Designing a minibinder for a bacterial RidA protein

The target is a bacterial protein of the RidA family. Its site is a largely helical surface, bordered by loops, where charged side chains sit among small hydrophobic patches.

Target sequence: MDREIIIPDEMREIVSRAGYAPAVKVGDTIYVVGQVGRTKDLKIIHDPSEQFRAMWDNLRIVLEAAHCTFDDIVEMTSYHVEMSKHMDVFRTVKNEVFPKGTYAWTRIGVSELAHPGLLAEVKCVAVKR

The starting minibinder, 75 residues long: QDVFSKEEMRKKYKFYRKKYGFSPVTAFNAAARTLLKAAIKAGLPVDKAALKKFYEENKDILDSYVKAEIEKLLQ

The target's helices contribute Glu50, Arg53, Ala54, Asp57, Arg60, Ile61, Asn95, Glu96 and Val97, and its loops add Thr39, Lys40, Ile45, Phe98 and Pro99. All structures and binding effects here are predicted, so experiments might tell a different story. Each round edits the binder, starting from the best design so far.

Q: What happens with Phe22Tyr and Thr26Arg? The binder's Phe22, in a loop, rests against target Arg53 and Ala54, while Thr26, in helix 2, hydrogen-bonds to target Asp57.

A: The variant is a far poorer predicted binder, with no reliable placement on the target. Both edits add bulk and may crowd the interface, but this round cannot separate them.

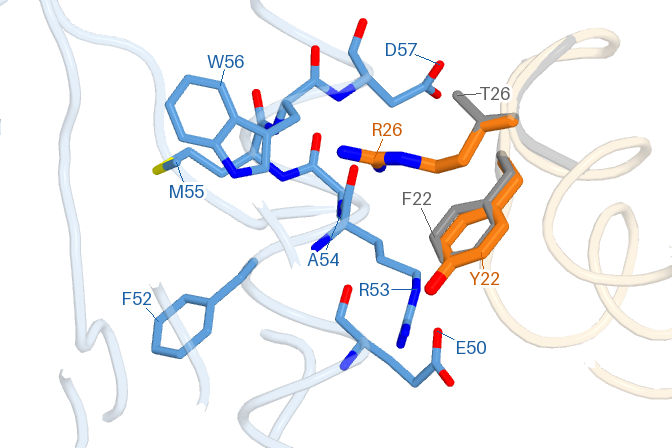
Phe22Tyr and Thr26Arg laid onto the earlier pose, with old side chains gray, new ones orange, and target residues including Arg53, Ala54 and Asp57 blue. Each close-up shows one of several predicted models, with close polar atoms joined by dashes; the text counts only contacts that most of the models share.

Q: What about Asp63Glu and Tyr65Trp? Asp63, in a binder loop, and Tyr65, in helix 4, both touch target Glu96.

A: The pair is expected to help, and both edits are kept. Glu63 reaches target Val97, while Trp65 stays against target Glu96 and gains a backbone-to-backbone hydrogen bond with it. The larger side chains may seat this segment better, though neither can be credited alone.

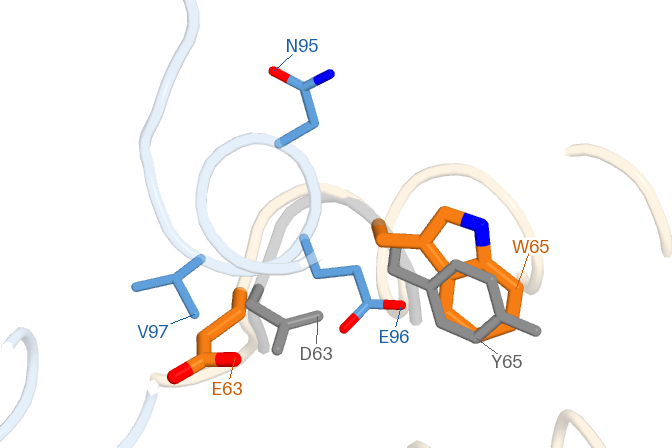
Asp63Glu and Tyr65Trp beside target Asn95, Glu96 and Val97.

Q: How does Ser64Pro fare? The binder's Ser64, in helix 4, hydrogen-bonds to the target backbone at Glu96 and Phe98.

A: This is a better predicted binder and becomes the best design so far. Pro64 gives up those bonds and lies against target Val97 and Phe98. Its rigid, nonpolar ring probably suits that hydrophobic patch and may steady the start of the helix.

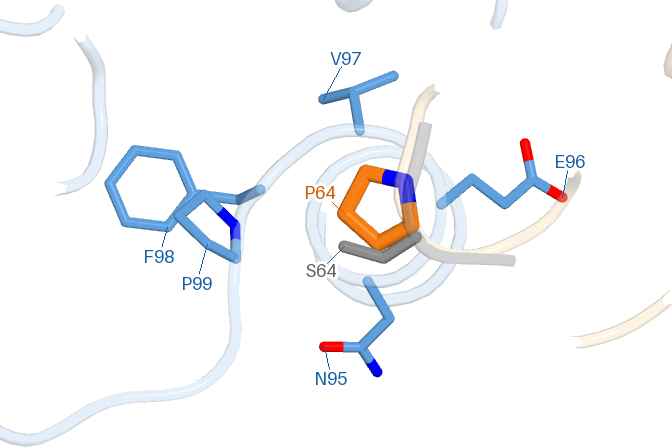
Ser64Pro with the target stretch from Asn95 to Pro99.

Q: What does Val25Ile do? Val25, in the binder's helix 2, only grazes target Arg60.

A: Predicted binding is about the same, so valine stays. Ile25 just brushes target Arg60 and Glu64, apparently too lightly for its extra carbon to matter.

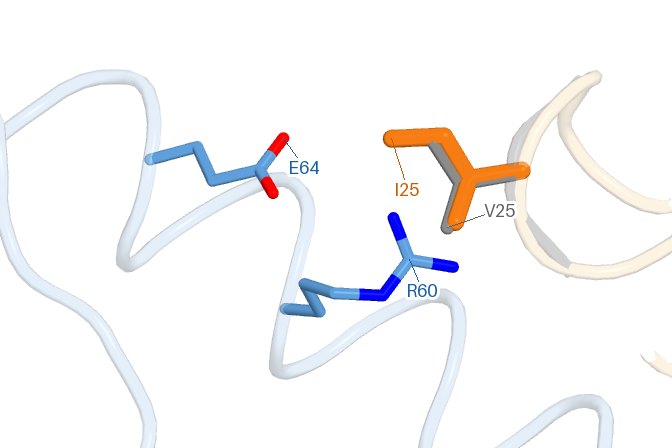
Val25Ile near target Arg60 and Glu64.

Q: And Arg33Leu? Arg33, in the binder's helix 2, forms a salt bridge with target Glu96 and also lies against target Arg53, another positive residue.

A: The edit is expected to help and is carried forward. Leu33 keeps contact with target Glu96, and the binder's Thr26 now touches target Arg53. Relief from charge repulsion plausibly outweighs the lost salt bridge.

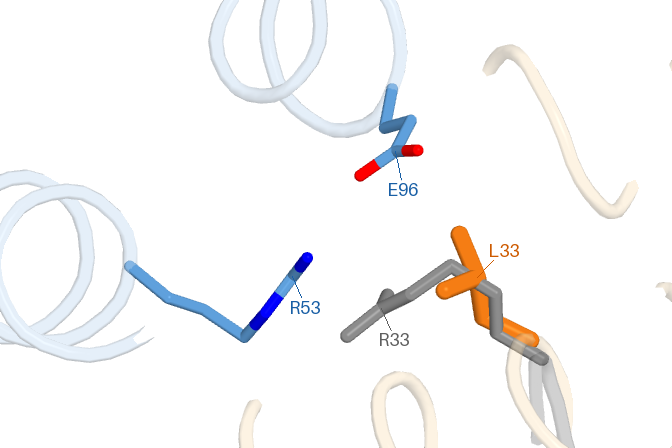
Arg33Leu with target Arg53 and Glu96.

Q: What follows from the loop edits Gly21Lys and Glu63Leu? Gly21 skims target Lys40 and Asp57. In the best design so far, Glu63 touches target Val97 and forms a salt bridge with target Arg60.

A: Together they are expected to hurt badly. Lys21 meets target Thr39, and Leu63 still touches target Val97 but cannot make the salt bridge. The binder's Trp65 also loses its backbone bond, and its Lys37 ends up near the like charge of target Arg53. The missing bridge may matter, as may the loss of glycine's flexibility.

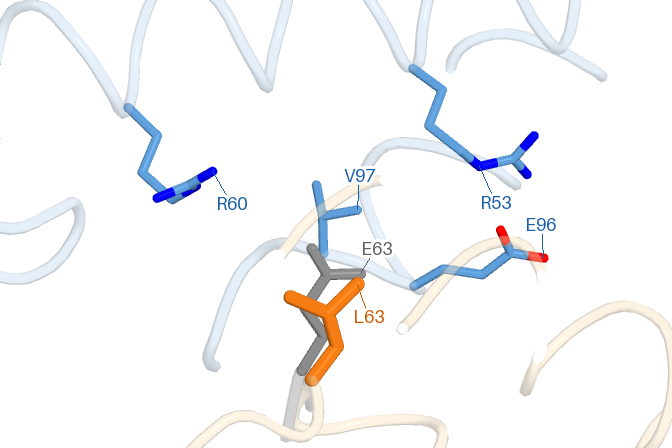
Glu63Leu among target Arg53, Arg60, Glu96 and Val97.

Q: How do Tyr20Gln and Leu33Gln fare? Tyr20, in the binder's helix 1, lies against target Ile45 and Glu50, and Leu33 touches target Glu96.

A: The result is a much poorer predicted binder. Gln20 hydrogen-bonds to target Glu50, and Gln33 to target Arg53 and Glu96. Surface hydrogen bonds compete with water, so they may not repay the packing lost at one or both positions.

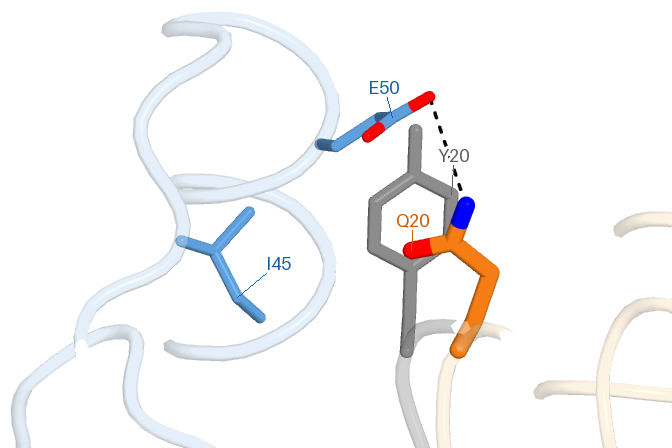
Tyr20Gln beside target Ile45 and Glu50.

Q: What does Thr26Arg do alone? The binder's Thr26 sits against target Arg53 and Asp57, hydrogen-bonding to the latter.

A: It is expected to hurt greatly, and no dependable bound structure emerges. Although arginine could in principle pair with target Asp57, it is probably too long here and would bring positive charge near target Arg53 and Arg60.

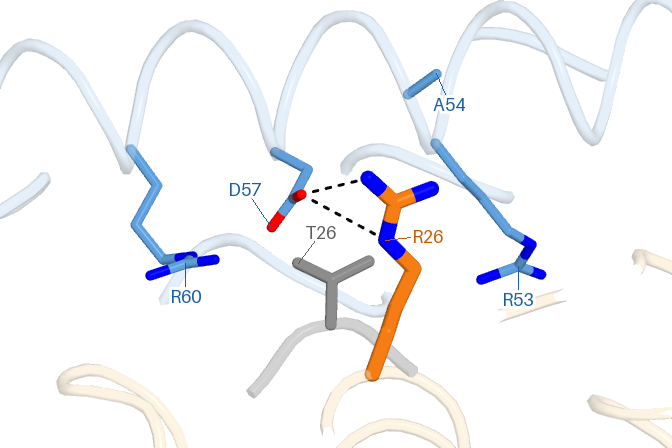
Thr26Arg with target Arg53, Ala54, Asp57 and Arg60.

Q: What about Lys37Asn with Pro64Lys? Lys37, in the binder's helix 2, makes a salt bridge with target Glu96, and Pro64 rests on target Val97.

A: This variant is a far poorer predicted binder, and its position on the target is uncertain. Losing the charge pair, the proline's nonpolar fit, or both could account for it.

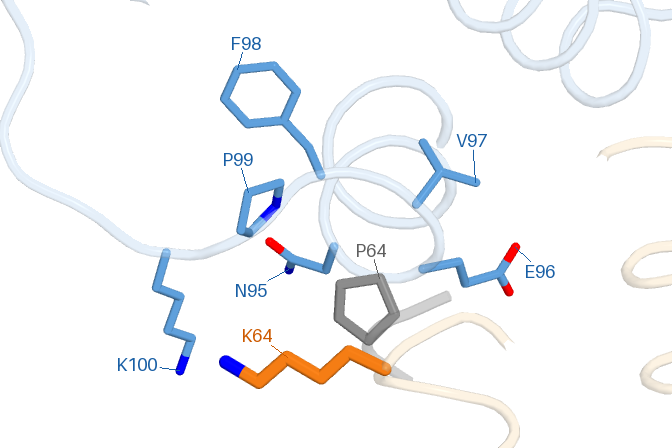
Pro64Lys with the target stretch from Asn95 to Lys100.

Q: What if Phe22Leu accompanies Thr26Arg? Phe22 contacts target Arg53 and Ala54, and Thr26 bonds to target Asp57.

A: The combination is expected to hurt severely and yields no trustworthy complex. Thr26Arg does that on its own, so little can be learned about the leucine.

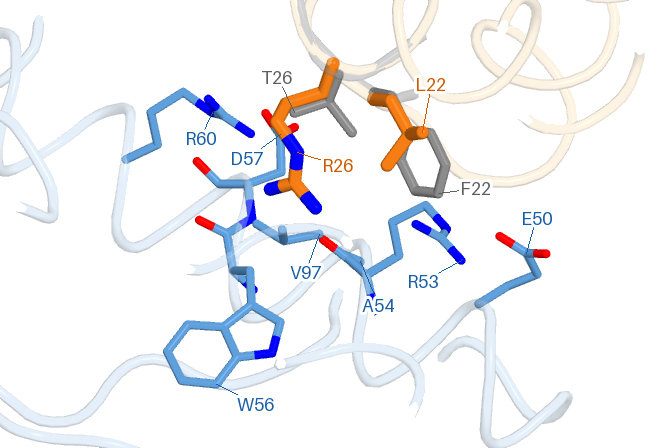
Phe22Leu and Thr26Arg laid onto the earlier pose near target Arg53, Ala54 and Asp57.

Q: How does Phe22Gln fare? The binder's Phe22 ring covers target Arg53 and Ala54.

A: It makes a much poorer predicted binder that cannot be placed with confidence. Alanine and the carbon stem of arginine offer a nonpolar surface, which a flexible amide probably covers poorly.

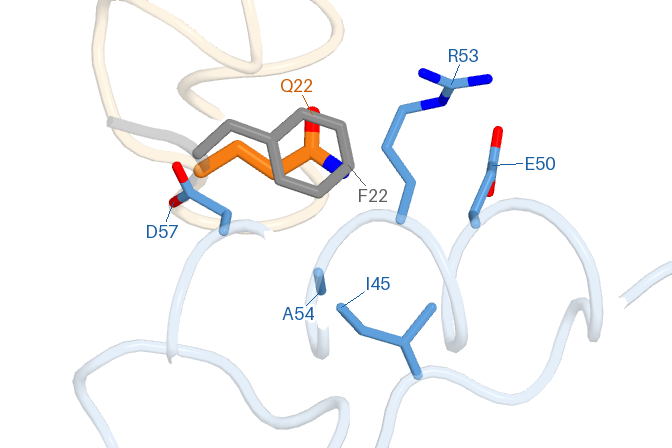
Phe22Gln among target Ile45, Glu50, Arg53, Ala54 and Asp57.

Q: What comes of Leu33Arg and Glu63Lys? Leu33 touches target Glu96, while Glu63 pairs with target Arg60 and contacts target Val97.

A: They are expected to hurt a great deal, leaving the binding mode unresolved. Earlier designs dock with Arg33, which suggests that the charge reversal facing target Arg60 adds to the damage, although it is not tested alone.

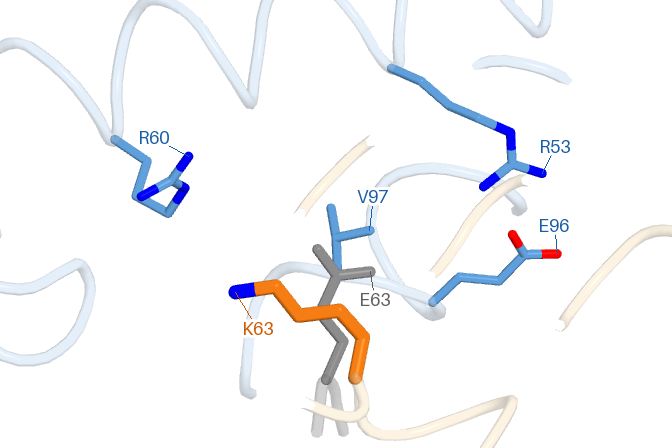
Glu63Lys with target Arg53, Arg60, Glu96 and Val97.

Q: And Ser23Pro? The binder's loop residue Ser23 hydrogen-bonds to target Asp57 through both backbone and side chain, and touches target Ile61.

A: A far poorer predicted binder results, without a settled position on the target. Proline has neither a backbone NH nor a hydroxyl, so it presumably forfeits both bonds.

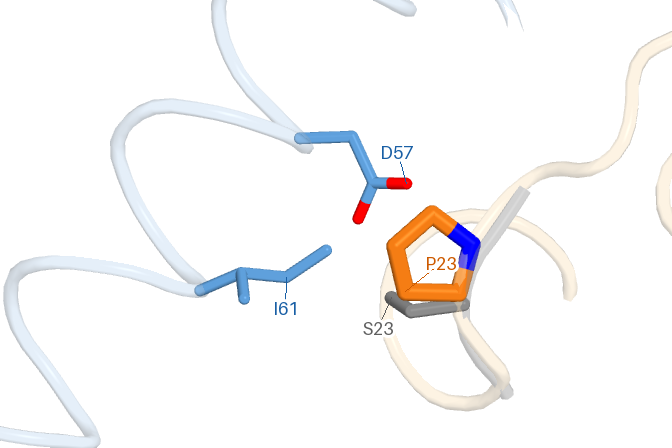
Ser23Pro laid onto the earlier pose beside target Asp57 and Ile61.

Q: What does Phe22Tyr do by itself, at the ring that meets target Arg53 and Ala54?

A: It is expected to hurt sharply, and the complex is no longer modelled reliably. Tyrosine adds only a hydroxyl, so the spot seems too tight or too nonpolar to accept one.

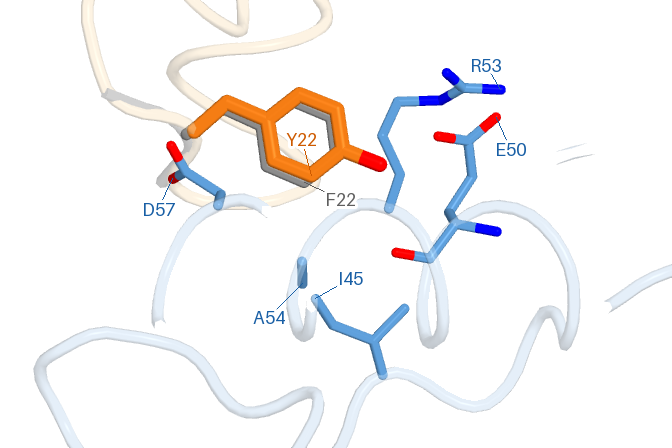
Phe22Tyr laid onto the earlier pose near target Ile45, Arg53 and Ala54.

Q: How about Phe22Glu, at that same contact with target Arg53 and Ala54?

A: This too is a far poorer predicted binder with no clear placement. Any attraction to target Arg53 is probably outweighed by losing the ring and putting an acid near target Glu50 and Asp57.

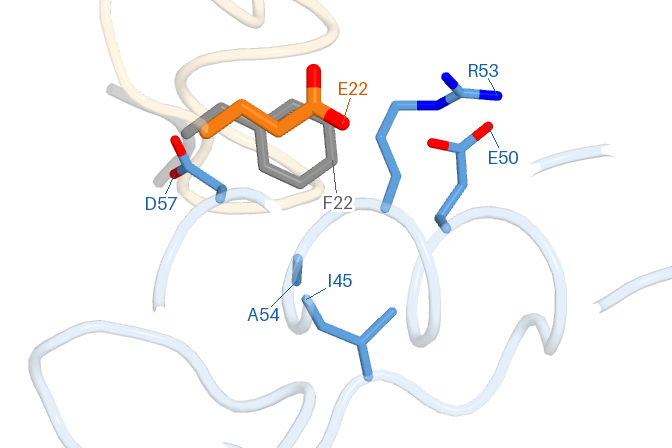
Phe22Glu laid onto the earlier pose near target Glu50, Arg53, Ala54 and Asp57.

Q: What happens with Val25Tyr? The binder's Val25 makes only glancing contact with target Arg60.

A: The edit is expected to hurt greatly, and no convincing complex forms in the prediction. So light a contact does not explain this. Since isoleucine is tolerated, the ring may simply be too large.

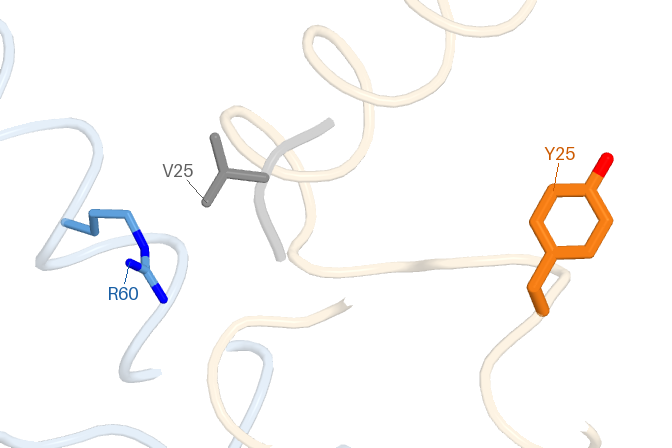
Val25Tyr laid onto the earlier pose beside target Arg60.

Q: What does Tyr16Gln do? Tyr16, in the binder's helix 1, scarcely reaches target Glu50.

A: The variant is a much poorer predicted binder, with its docking left uncertain. The interface contacts offer little explanation; perhaps the tyrosine supports the binder's own fold.

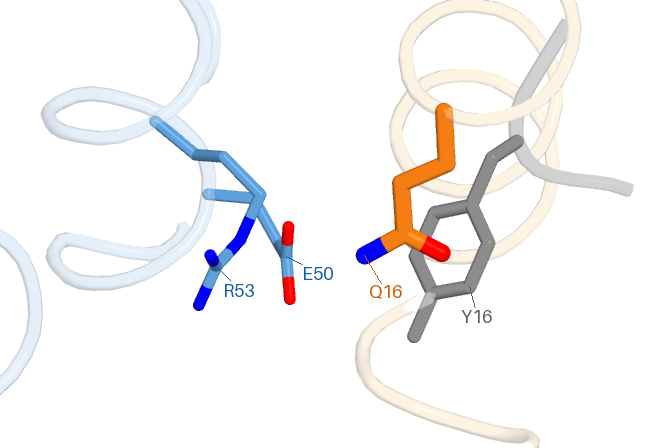
Tyr16Gln laid onto the earlier pose near target Glu50 and Arg53.

Q: What about Tyr16Arg with Pro64Ile? Tyr16 brushes target Glu50, and Pro64 sits against target Val97.

A: These edits are expected to hurt heavily, again without a dependable bound structure. Isoleucine is nonpolar but lacks proline's backbone constraint. Given the previous round, however, losing Tyr16 could be enough.

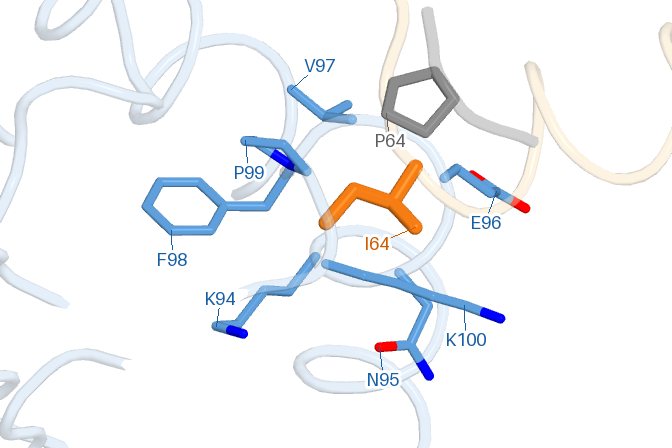
Pro64Ile laid onto the earlier pose along target Lys94 to Lys100.

Q: How do Val25Arg and Leu33Lys fare? On the binder's helix 2, Val25 grazes target Arg60 and Leu33 touches target Glu96.

A: The pair gives a poorer predicted binder and is not kept. Arg25 forms a salt bridge with target Glu64 but lies against target Arg60, while Lys33 pairs with target Glu96 but sits near target Arg53. Each new attraction comes with a repulsion, which may explain the net loss.

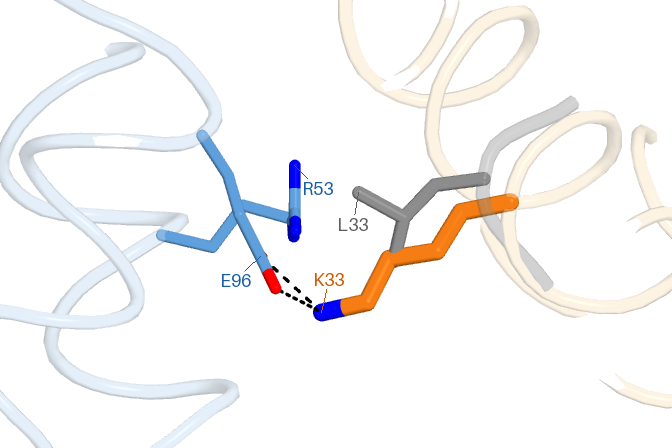
Leu33Lys with target Arg53 and Glu96.

The best design overall carries Arg33Leu, Asp63Glu, Ser64Pro and Tyr65Trp. It is a far better predicted binder than the start, and its interface is modelled with confidence.

Final sequence: QDVFSKEEMRKKYKFYRKKYGFSPVTAFNAAALTLLKAAIKAGLPVDKAALKKFYEENKDILEPWVKAEIEKLLQ

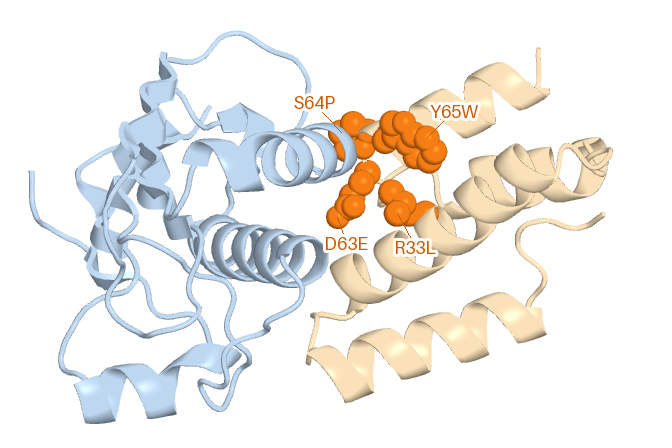
The whole final complex, with the target pale blue, the binder pale orange and the side chains that differ from the start as orange spheres.

For this target, the predictions favor a binder with two main contact regions. In the first, Tyr20 lies against target Ile45 and Glu50, Phe22 covers target Arg53 and Ala54, and the small hydroxyl residues Ser23 and Thr26 hydrogen-bond to target Asp57. Single edits argue against polar or charged replacements for Phe22, even tyrosine, and against proline at 23 or arginine at 26. Nearby, they favor keeping the binder's Tyr16 and a modest aliphatic residue at 25, although both make little contact.

The second region gathers around target Glu96 and Val97. Here the predictions favor leucine over arginine at binder position 33, proline at 64, and Glu63 together with Trp65. The binder's Glu63 pairs with target Arg60 and its Lys37 with target Glu96, though neither bridge is tested in isolation. Across the site, the predictions favor keeping added positive charge away from target Arg53 and Arg60, and preserving close nonpolar packing even when a replacement offers new hydrogen bonds or salt bridges.